The target was an antibiotic biosynthesis monooxygenase from Pseudonocardia, or possibly one domain of it.

Target sequence: MICAVVTYRVRPGREDEAVTLFGELTAASAQEPGCLTFRVHRSEEDPQEFLLYERYRDDAGLEAHRSSEHFTTLAVNGLFPLLESREPRLYRPLPDQRSQT

Starting minibinder, 88 residues: SEAVLELQKLIFGGNFEKKEEEIRKVVEKIDPKEGVNFVKTMMDAMHANAKDPELVEAAERALESGAKLEDLMEFIKKLAEYFKKYLQ

Folding the sequences together gives this model.
Amino acid sequence: MICAVVTYRVRPGREDEAVTLFGELTAASAQEPGCLTFRVHRSEEDPQEFLLYERYRDDAGLEAHRSSEHFTTLAVNGLFPLLESREPRLYRPLPDQRSQT
Amino acid sequence: SEAVLELQKLIFGGNFEKKEEEIRKVVEKIDPKEGVNFVKTMMDAMHANAKDPELVEAAERALESGAKLEDLMEFIKKLAEYFKKYLQ
Repeated sequence: MICAVVTYRVRPGREDEAVTLFGELTAASAQEPGCLTFRVHRSEEDPQEFLLYERYRDDAGLEAHRSSEHFTTLAVNGLFPLLESREPRLYRPLPDQRSQT
Repeated sequence: SEAVLELQKLIFGGNFEKKEEEIRKVVEKIDPKEGVNFVKTMMDAMHANAKDPELVEAAERALESGAKLEDLMEFIKKLAEYFKKYLQ
């Protein structure tokens, strides 16, 4: 399992557009067999900042996400032009950890 | 453009070396104006482009040549490498 934590900083005045695209990306990503979790959060302190919490079954699941049509259309062509920055970080669970909901 | 969308899917799916010939065939369908616009759009979208001088250099070469096939292919290679690193 791979955990991705992605910080998005949206250009000022483009946040409502980004929220719409995040919703569409979430819905499409949730249909991927290899996508276990896809959740978007907005910072309480900075309305330009969003945090994505993503979990993929394995490396193949992450690769399928990156190669999907919805990633290209919604993320690369939709969200990325609206951003000031994007910083993904990848994690793997420690041994013997149980998923918490 | 449908060709540009197809190109982007191939690039961001990874494994450029295994897909290079398929990518080349798609790039050959893109007219020079579309190629220049593709380079500009991708560099604008890559918010960390100032941190990768090889990607910037490849973009500059492609823009200077009006997106000649070889220059656009080199840009695409560097873009795929940059995107892979950025996701780490």

All structures and binding outcomes here were predicted by computation, and none was measured in an experiment.

## Step 1: Q8T

With Q8T, the binder was predicted to engage the target less well than the starting design did. Q8, in the binder's first helix, had rested against target T72 and formed a hydrogen bond with target N77. The mutant could not be placed reliably on the target. Threonine is polar too, but it is shorter than glutamine and may have lacked the reach for these contacts. The starting design remained the current lead.

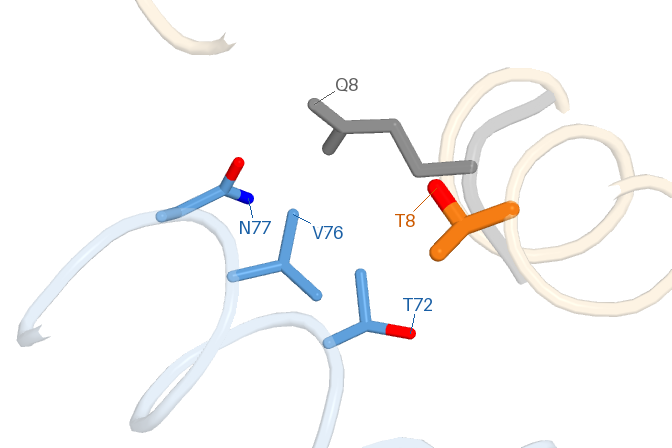
Q8T beside target T72, V76 and N77, with the old side chain in gray, the new one in orange and target residues in blue. Dashes in these pictures mark polar contacts in a single prediction; the text follows the consensus of the predictions, so the two can differ.

## Step 2: Q8K + L87V

Q8K + L87V gave a worse binder in the prediction, with no well-defined binding mode, and was dropped. Lysine has the length that threonine lacked, but it replaces the neutral amide of Q8 with a positive charge that cannot accept a hydrogen bond. L87, in the binder's C-terminal loop, had only grazed target R66, R86 and P88. Either mutation could have been responsible.

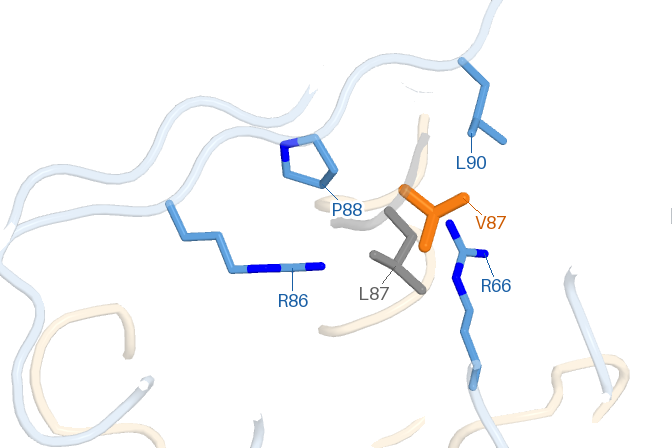
L87V with target R66, R86, P88 and L90.

## Step 3: D44E

Relative to the current lead, D44E seemed to leave predicted complex formation unaffected. D44, in the binder's third helix, had lightly brushed target R11. Glutamate kept the negative charge and added length, yet made no consistent contact, while binder L5 lost touch with target T73. An opposite charge nearby was evidently no guarantee of a useful salt bridge. The mutation was not kept.

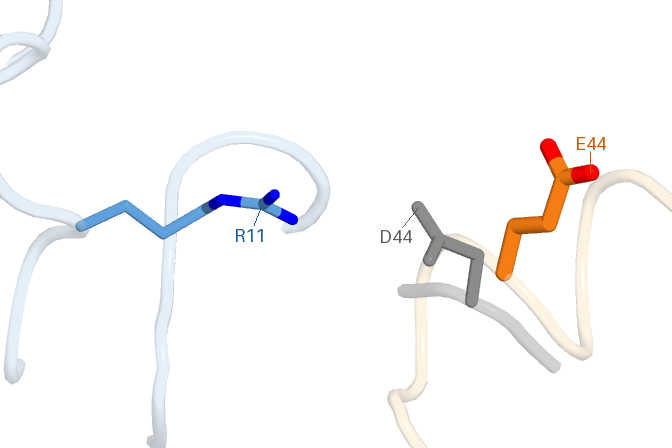
D44E with target R11.

## Step 4: M42V + Y86Q

The computed outcome for M42V + Y86Q, compared with the current lead, was a loss. M42, in the binder's third helix, had lain against target V76, whereas binder Y86, in the C-terminal loop, had only skimmed target P88. The mutant had no dependable placement. Valine is shorter than methionine and less suited to a helix, so it may have left a gap at V76, although the tyrosine was lost at the same time. Neither mutation was carried forward.

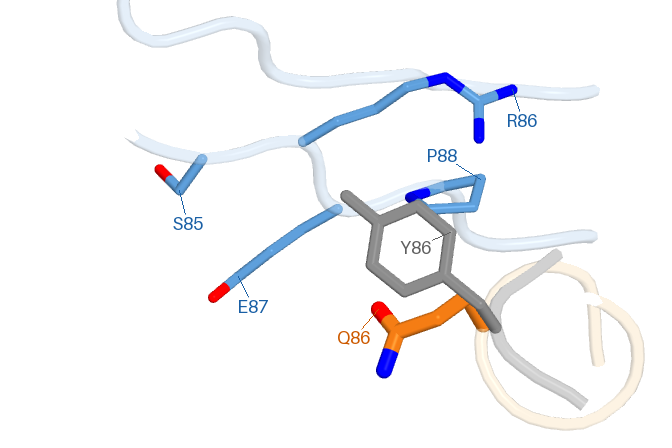
Y86Q with target S85, R86, E87 and P88.

## Step 5: F12L

Once the binder took on F12L, its modelled engagement with the target was impaired. F12, in the binder's first helix, had shared target V76 with binder M42, and without it the complex became uncertain. Leucine is also hydrophobic, so the result suggested that the size or flat face of the aromatic ring mattered here. F12 stayed.

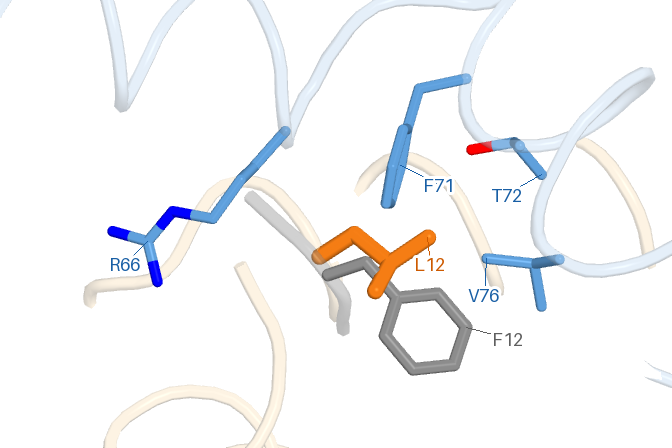
F12L with target R66, F71, T72 and V76.

## Step 6: H47K

H47K brought essentially no change in predicted binding. H47, in the loop after the binder's third helix, had made only glancing contact with target L83, and lysine found no regular partner. With little to lose at this position, the binder appeared to tolerate a flexible, charged side chain without profiting from it. The current lead was unchanged.

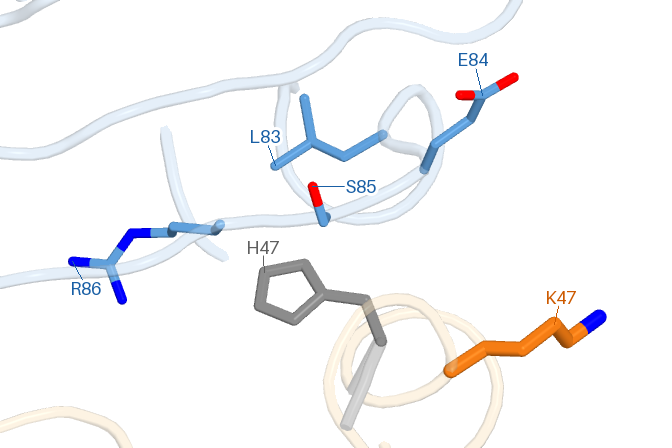
H47K with target L83, E84, S85 and R86.

## Step 7: A45E

Against the current lead, A45E appeared to disfavor complex formation in the model. A45, in the binder's third helix, had sat at the edge of contact with target F80 and P81, and the glutamate variant did not settle into a clear position. A larger, charged side chain may have been crowded by these nonpolar residues, or partly stripped of water with nothing to compensate. Even a light contact can mark a spot with little room. Alanine was retained.

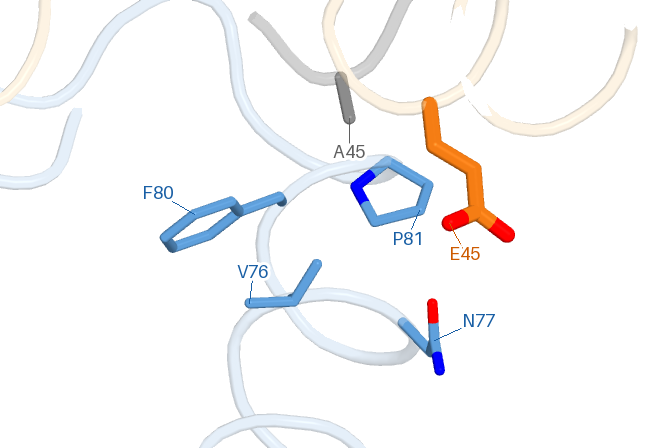
A45E with target V76, N77, F80 and P81.

## Step 8: L5F + Y86N

For L5F + Y86N, the predicted outcome against the current lead was a gain. In the binder's first helix, L5 had contacted target T72 and T73, and F5 now lay against target E69 and T72. Binder N86 skimmed target P88 much as the tyrosine had. Elsewhere, binder F83 gained contact with target R66, while binder K9 lost its salt bridge and packing with target E69.

The broader ring at position 5 may have covered the target surface better, but the two mutations were not tested separately. The salt bridge, at least, was dispensable in this design. The double mutant became the current lead.

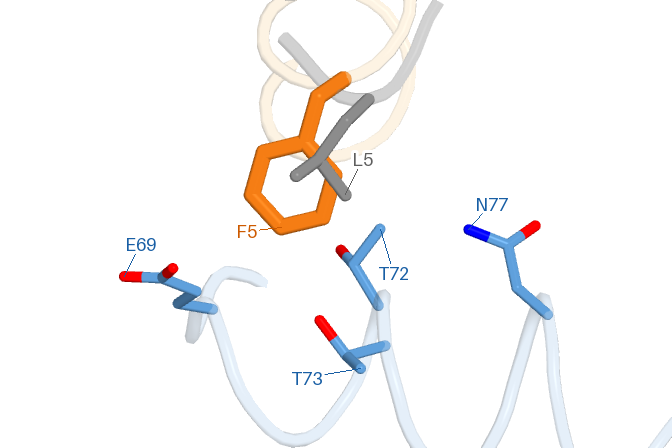
L5F with target E69, T72, T73 and N77.

## Step 9: Q8S

With Q8S, engagement with the target was expected to be severely impaired. Binder Q8 had still been touching target T72 and hydrogen bonding to target N77, and the serine variant lacked a trustworthy binding mode. As with threonine, a short hydroxyl side chain probably could not span the distance that glutamine did. Q8 was kept.

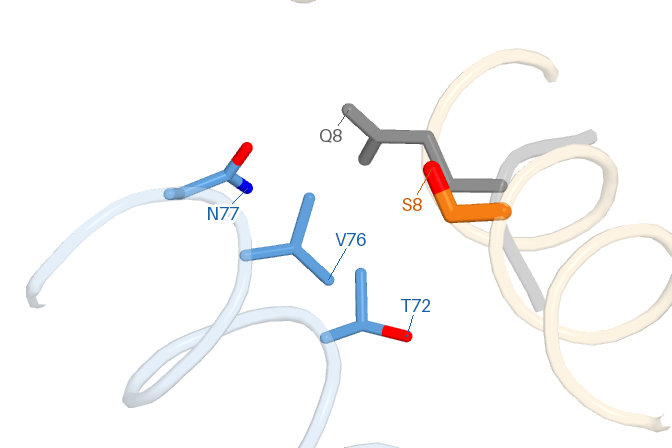
Q8S with target T72, V76 and N77.

## Step 10: D44I

D44I produced a far worse binder by prediction and was discarded. Binder D44 had only a marginal contact with target R11, yet with isoleucine the complex could no longer be modelled with confidence. That contact did little to explain so large a loss. Since glutamate had been tolerated, one possibility was that a bulky, wholly nonpolar side chain suited this site poorly.

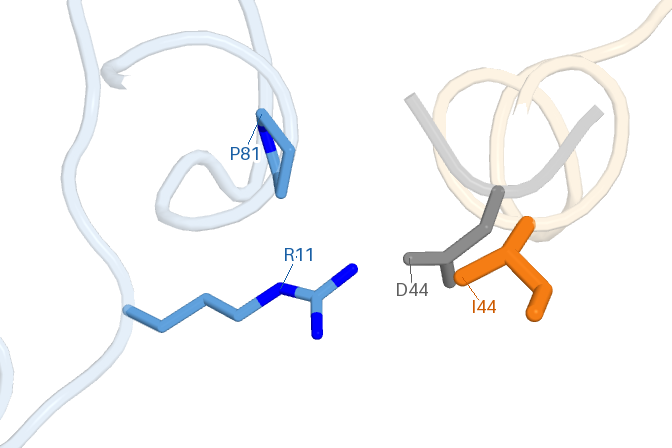
D44I laid onto the earlier design's pose, with target R11 and P81.

## Step 11: F83W

Compared with the current lead, F83W was predicted to favor complex formation. F83, in the binder's fifth helix, had contacted target R66 and F71. Tryptophan kept F71, gave up R66 in this model and reached target F80 and R86, while binder H47 lost contact with target L83. The larger ring system probably bridged the two target phenylalanines better, and it offered the kind of flat face that arginine side chains often lie against. F83W joined the current lead.

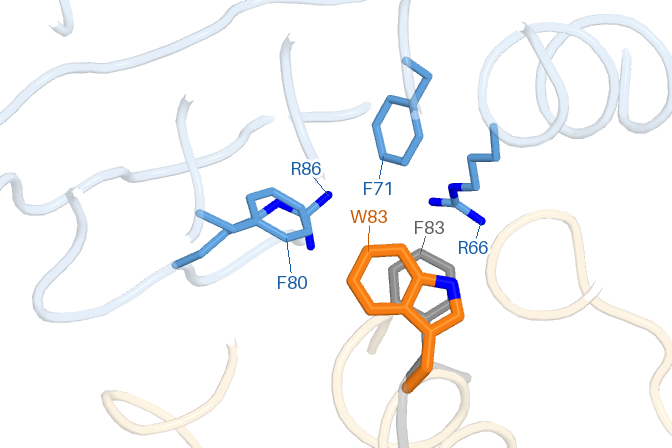
F83W with target R66, F71, F80 and R86.

## Step 12: D44T

The modelled outcome of D44T, set against the current lead, was a gain. Binder D44 by now had no persistent target contact, whereas T44 rested against target E84, and the binder shifted on the target. In the binder's first helix, F5 moved from target E69 and T72 to N77. Binder Q8 lost its hydrogen bond to N77 and instead nestled against target V76 and N77, so that bond was not essential in this arrangement.

Removing a negative charge near E84 may have helped, but isoleucine had removed it too, in an earlier lead. Threonine is branched like isoleucine but smaller and polar, which may have let it fit beside the glutamate. D44T was carried forward.

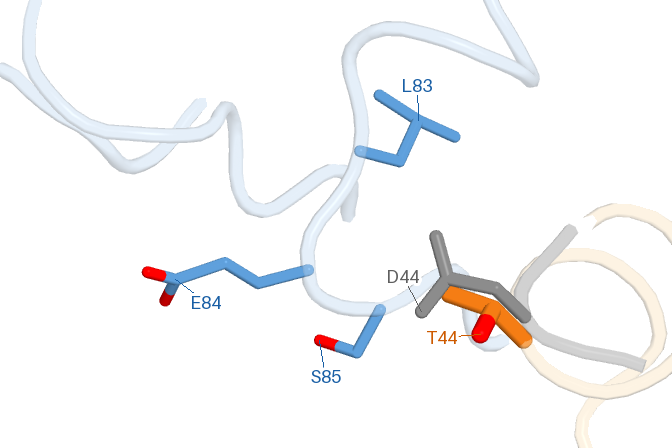
D44T with target L83, E84 and S85, the old binder laid onto the new pose.

## Step 13: F5M + Q88L

When the binder took on F5M + Q88L, its predicted engagement was weakened. Binder F5 had contacted target T73 and N77, and methionine kept only N77. At the binder's C-terminus, Q88 had touched target L90, and leucine extended this to target L62 and P88. Added hydrophobic contact at the tail therefore did not ensure a better design. Losing the ring at position 5 may have outweighed it, though the effects could not be separated. Both mutations were dropped.

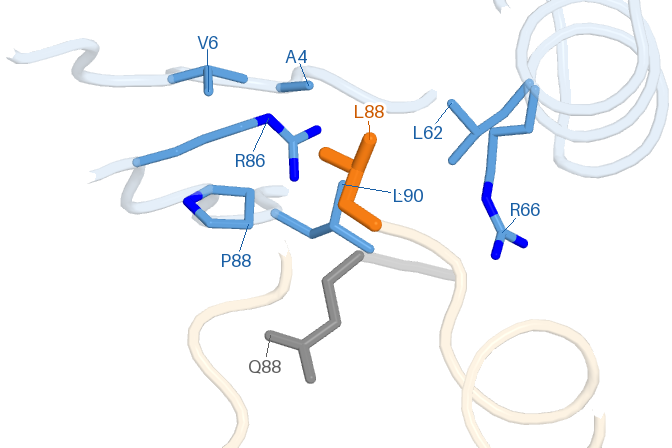
Q88L with target residues including L62, R66, R86, P88 and L90.

## Step 14: E22K

E22K yielded a better binder in the prediction. Position 22 lay in the binder's second helix, where neither glutamate nor lysine made lasting contact with the target, and the only contact change was that binder Q88 let go of target L90. The contacts did not explain the gain. Reversing the charge might have altered the binder's own stability or its long-range electrostatics. The mutant became the current lead.

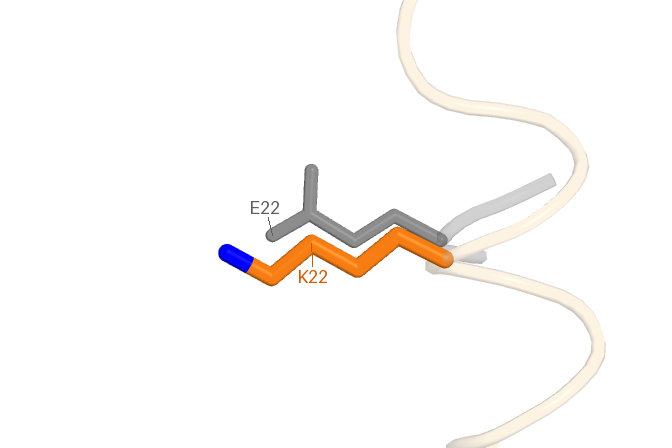
E22K, with no target residue close enough to be drawn.

## Step 15: T41N + K51E

Relative to the current lead, T41N + K51E seemed to strongly disfavor complex formation, as computed. T41, in the binder's third helix, had sat against target F80 and P81, while K51, in a binder loop, had only brushed target P88. No reliable arrangement emerged for the mutant. Asparagine lacks threonine's methyl group and may have suited that nonpolar patch poorly, but the charge reversal at position 51 could also have contributed. Neither was kept.

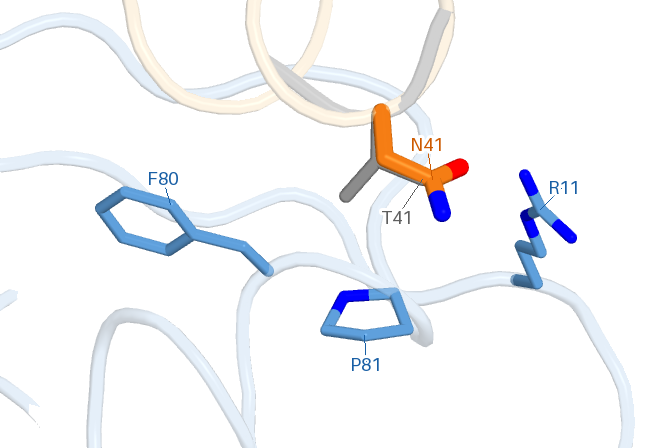
T41N laid onto the earlier design's pose, with target R11, F80 and P81.

## Step 16: K9R

With the current lead as the point of comparison, the predicted outcome for K9R was a large loss. K9, in the binder's first helix, had only grazed target T72. Arginine pressed against T72 and hydrogen bonded to the backbone of target S67, and the binder shifted. Binder F5 left target N77 for E69, while binder Q8 traded its packing on target V76 and N77 for contact with T72 and its former hydrogen bond to N77.

This largely reversed the rearrangement seen with D44T, suggesting that the new hydrogen bonds came at the price of a less favorable overall fit. K9 was retained.

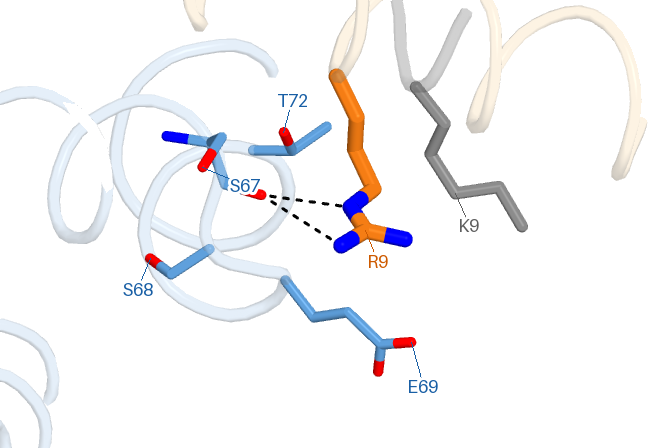
K9R with target S67, S68, E69 and T72.

## The final design and what the target favors

The best design was the lead from step 14, carrying L5F + E22K + D44T + F83W + Y86N. It was predicted to bind far better than the starting design, with a confidently modelled interface.

Final sequence: SEAVFELQKLIFGGNFEKKEEKIRKVVEKIDPKEGVNFVKTMMTAMHANAKDPELVEAAERALESGAKLEDLMEFIKKLAEYWKKNLQ

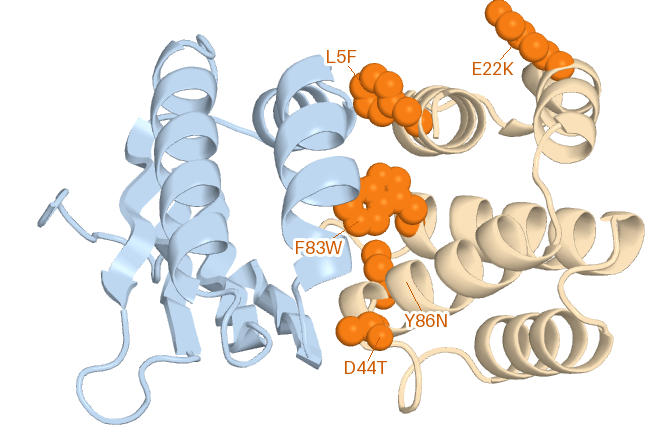
The whole final complex, with the target in pale blue, the binder in pale orange and the side chains that differ from the start as orange spheres.

The predictions favored a binder that covered the target's helical residues F71, V76, F80 and P81 with well-fitted, mostly nonpolar side chains. In the binder's first helix, they favored an aromatic F12 on target V76 and the long, neutral Q8 against target V76 and N77. Binder F5, on target T73 and N77, also appeared useful, though it was never changed alone. In the fifth helix, the large ring of W83 was preferred to phenylalanine. In the final model it lay against target F71 and R66, with a backbone hydrogen bond to R66.

The binder's third helix carried much of the rest, with T41 on target F80 and P81, M42 on V76 and F80, and M46 on F80. Position 45 favored a small alanine, which touched target F80 and made a backbone hydrogen bond to target R86. Position 44 favored a compact, polar threonine beside target L83 and E84. At the margins, binder H47 met target E87 and binder L87 met target L90, while lysine was favored at binder position 22 for reasons the interface did not reveal.

The predictions argued against shortening binder Q8 or F12, and against glutamate at position 45, isoleucine at 44 and arginine at 9. They also cautioned against pursuing individual salt bridges or hydrogen bonds, since the favored designs gave some up, and a design that gained hydrogen bonds while shifting on the target fared far worse.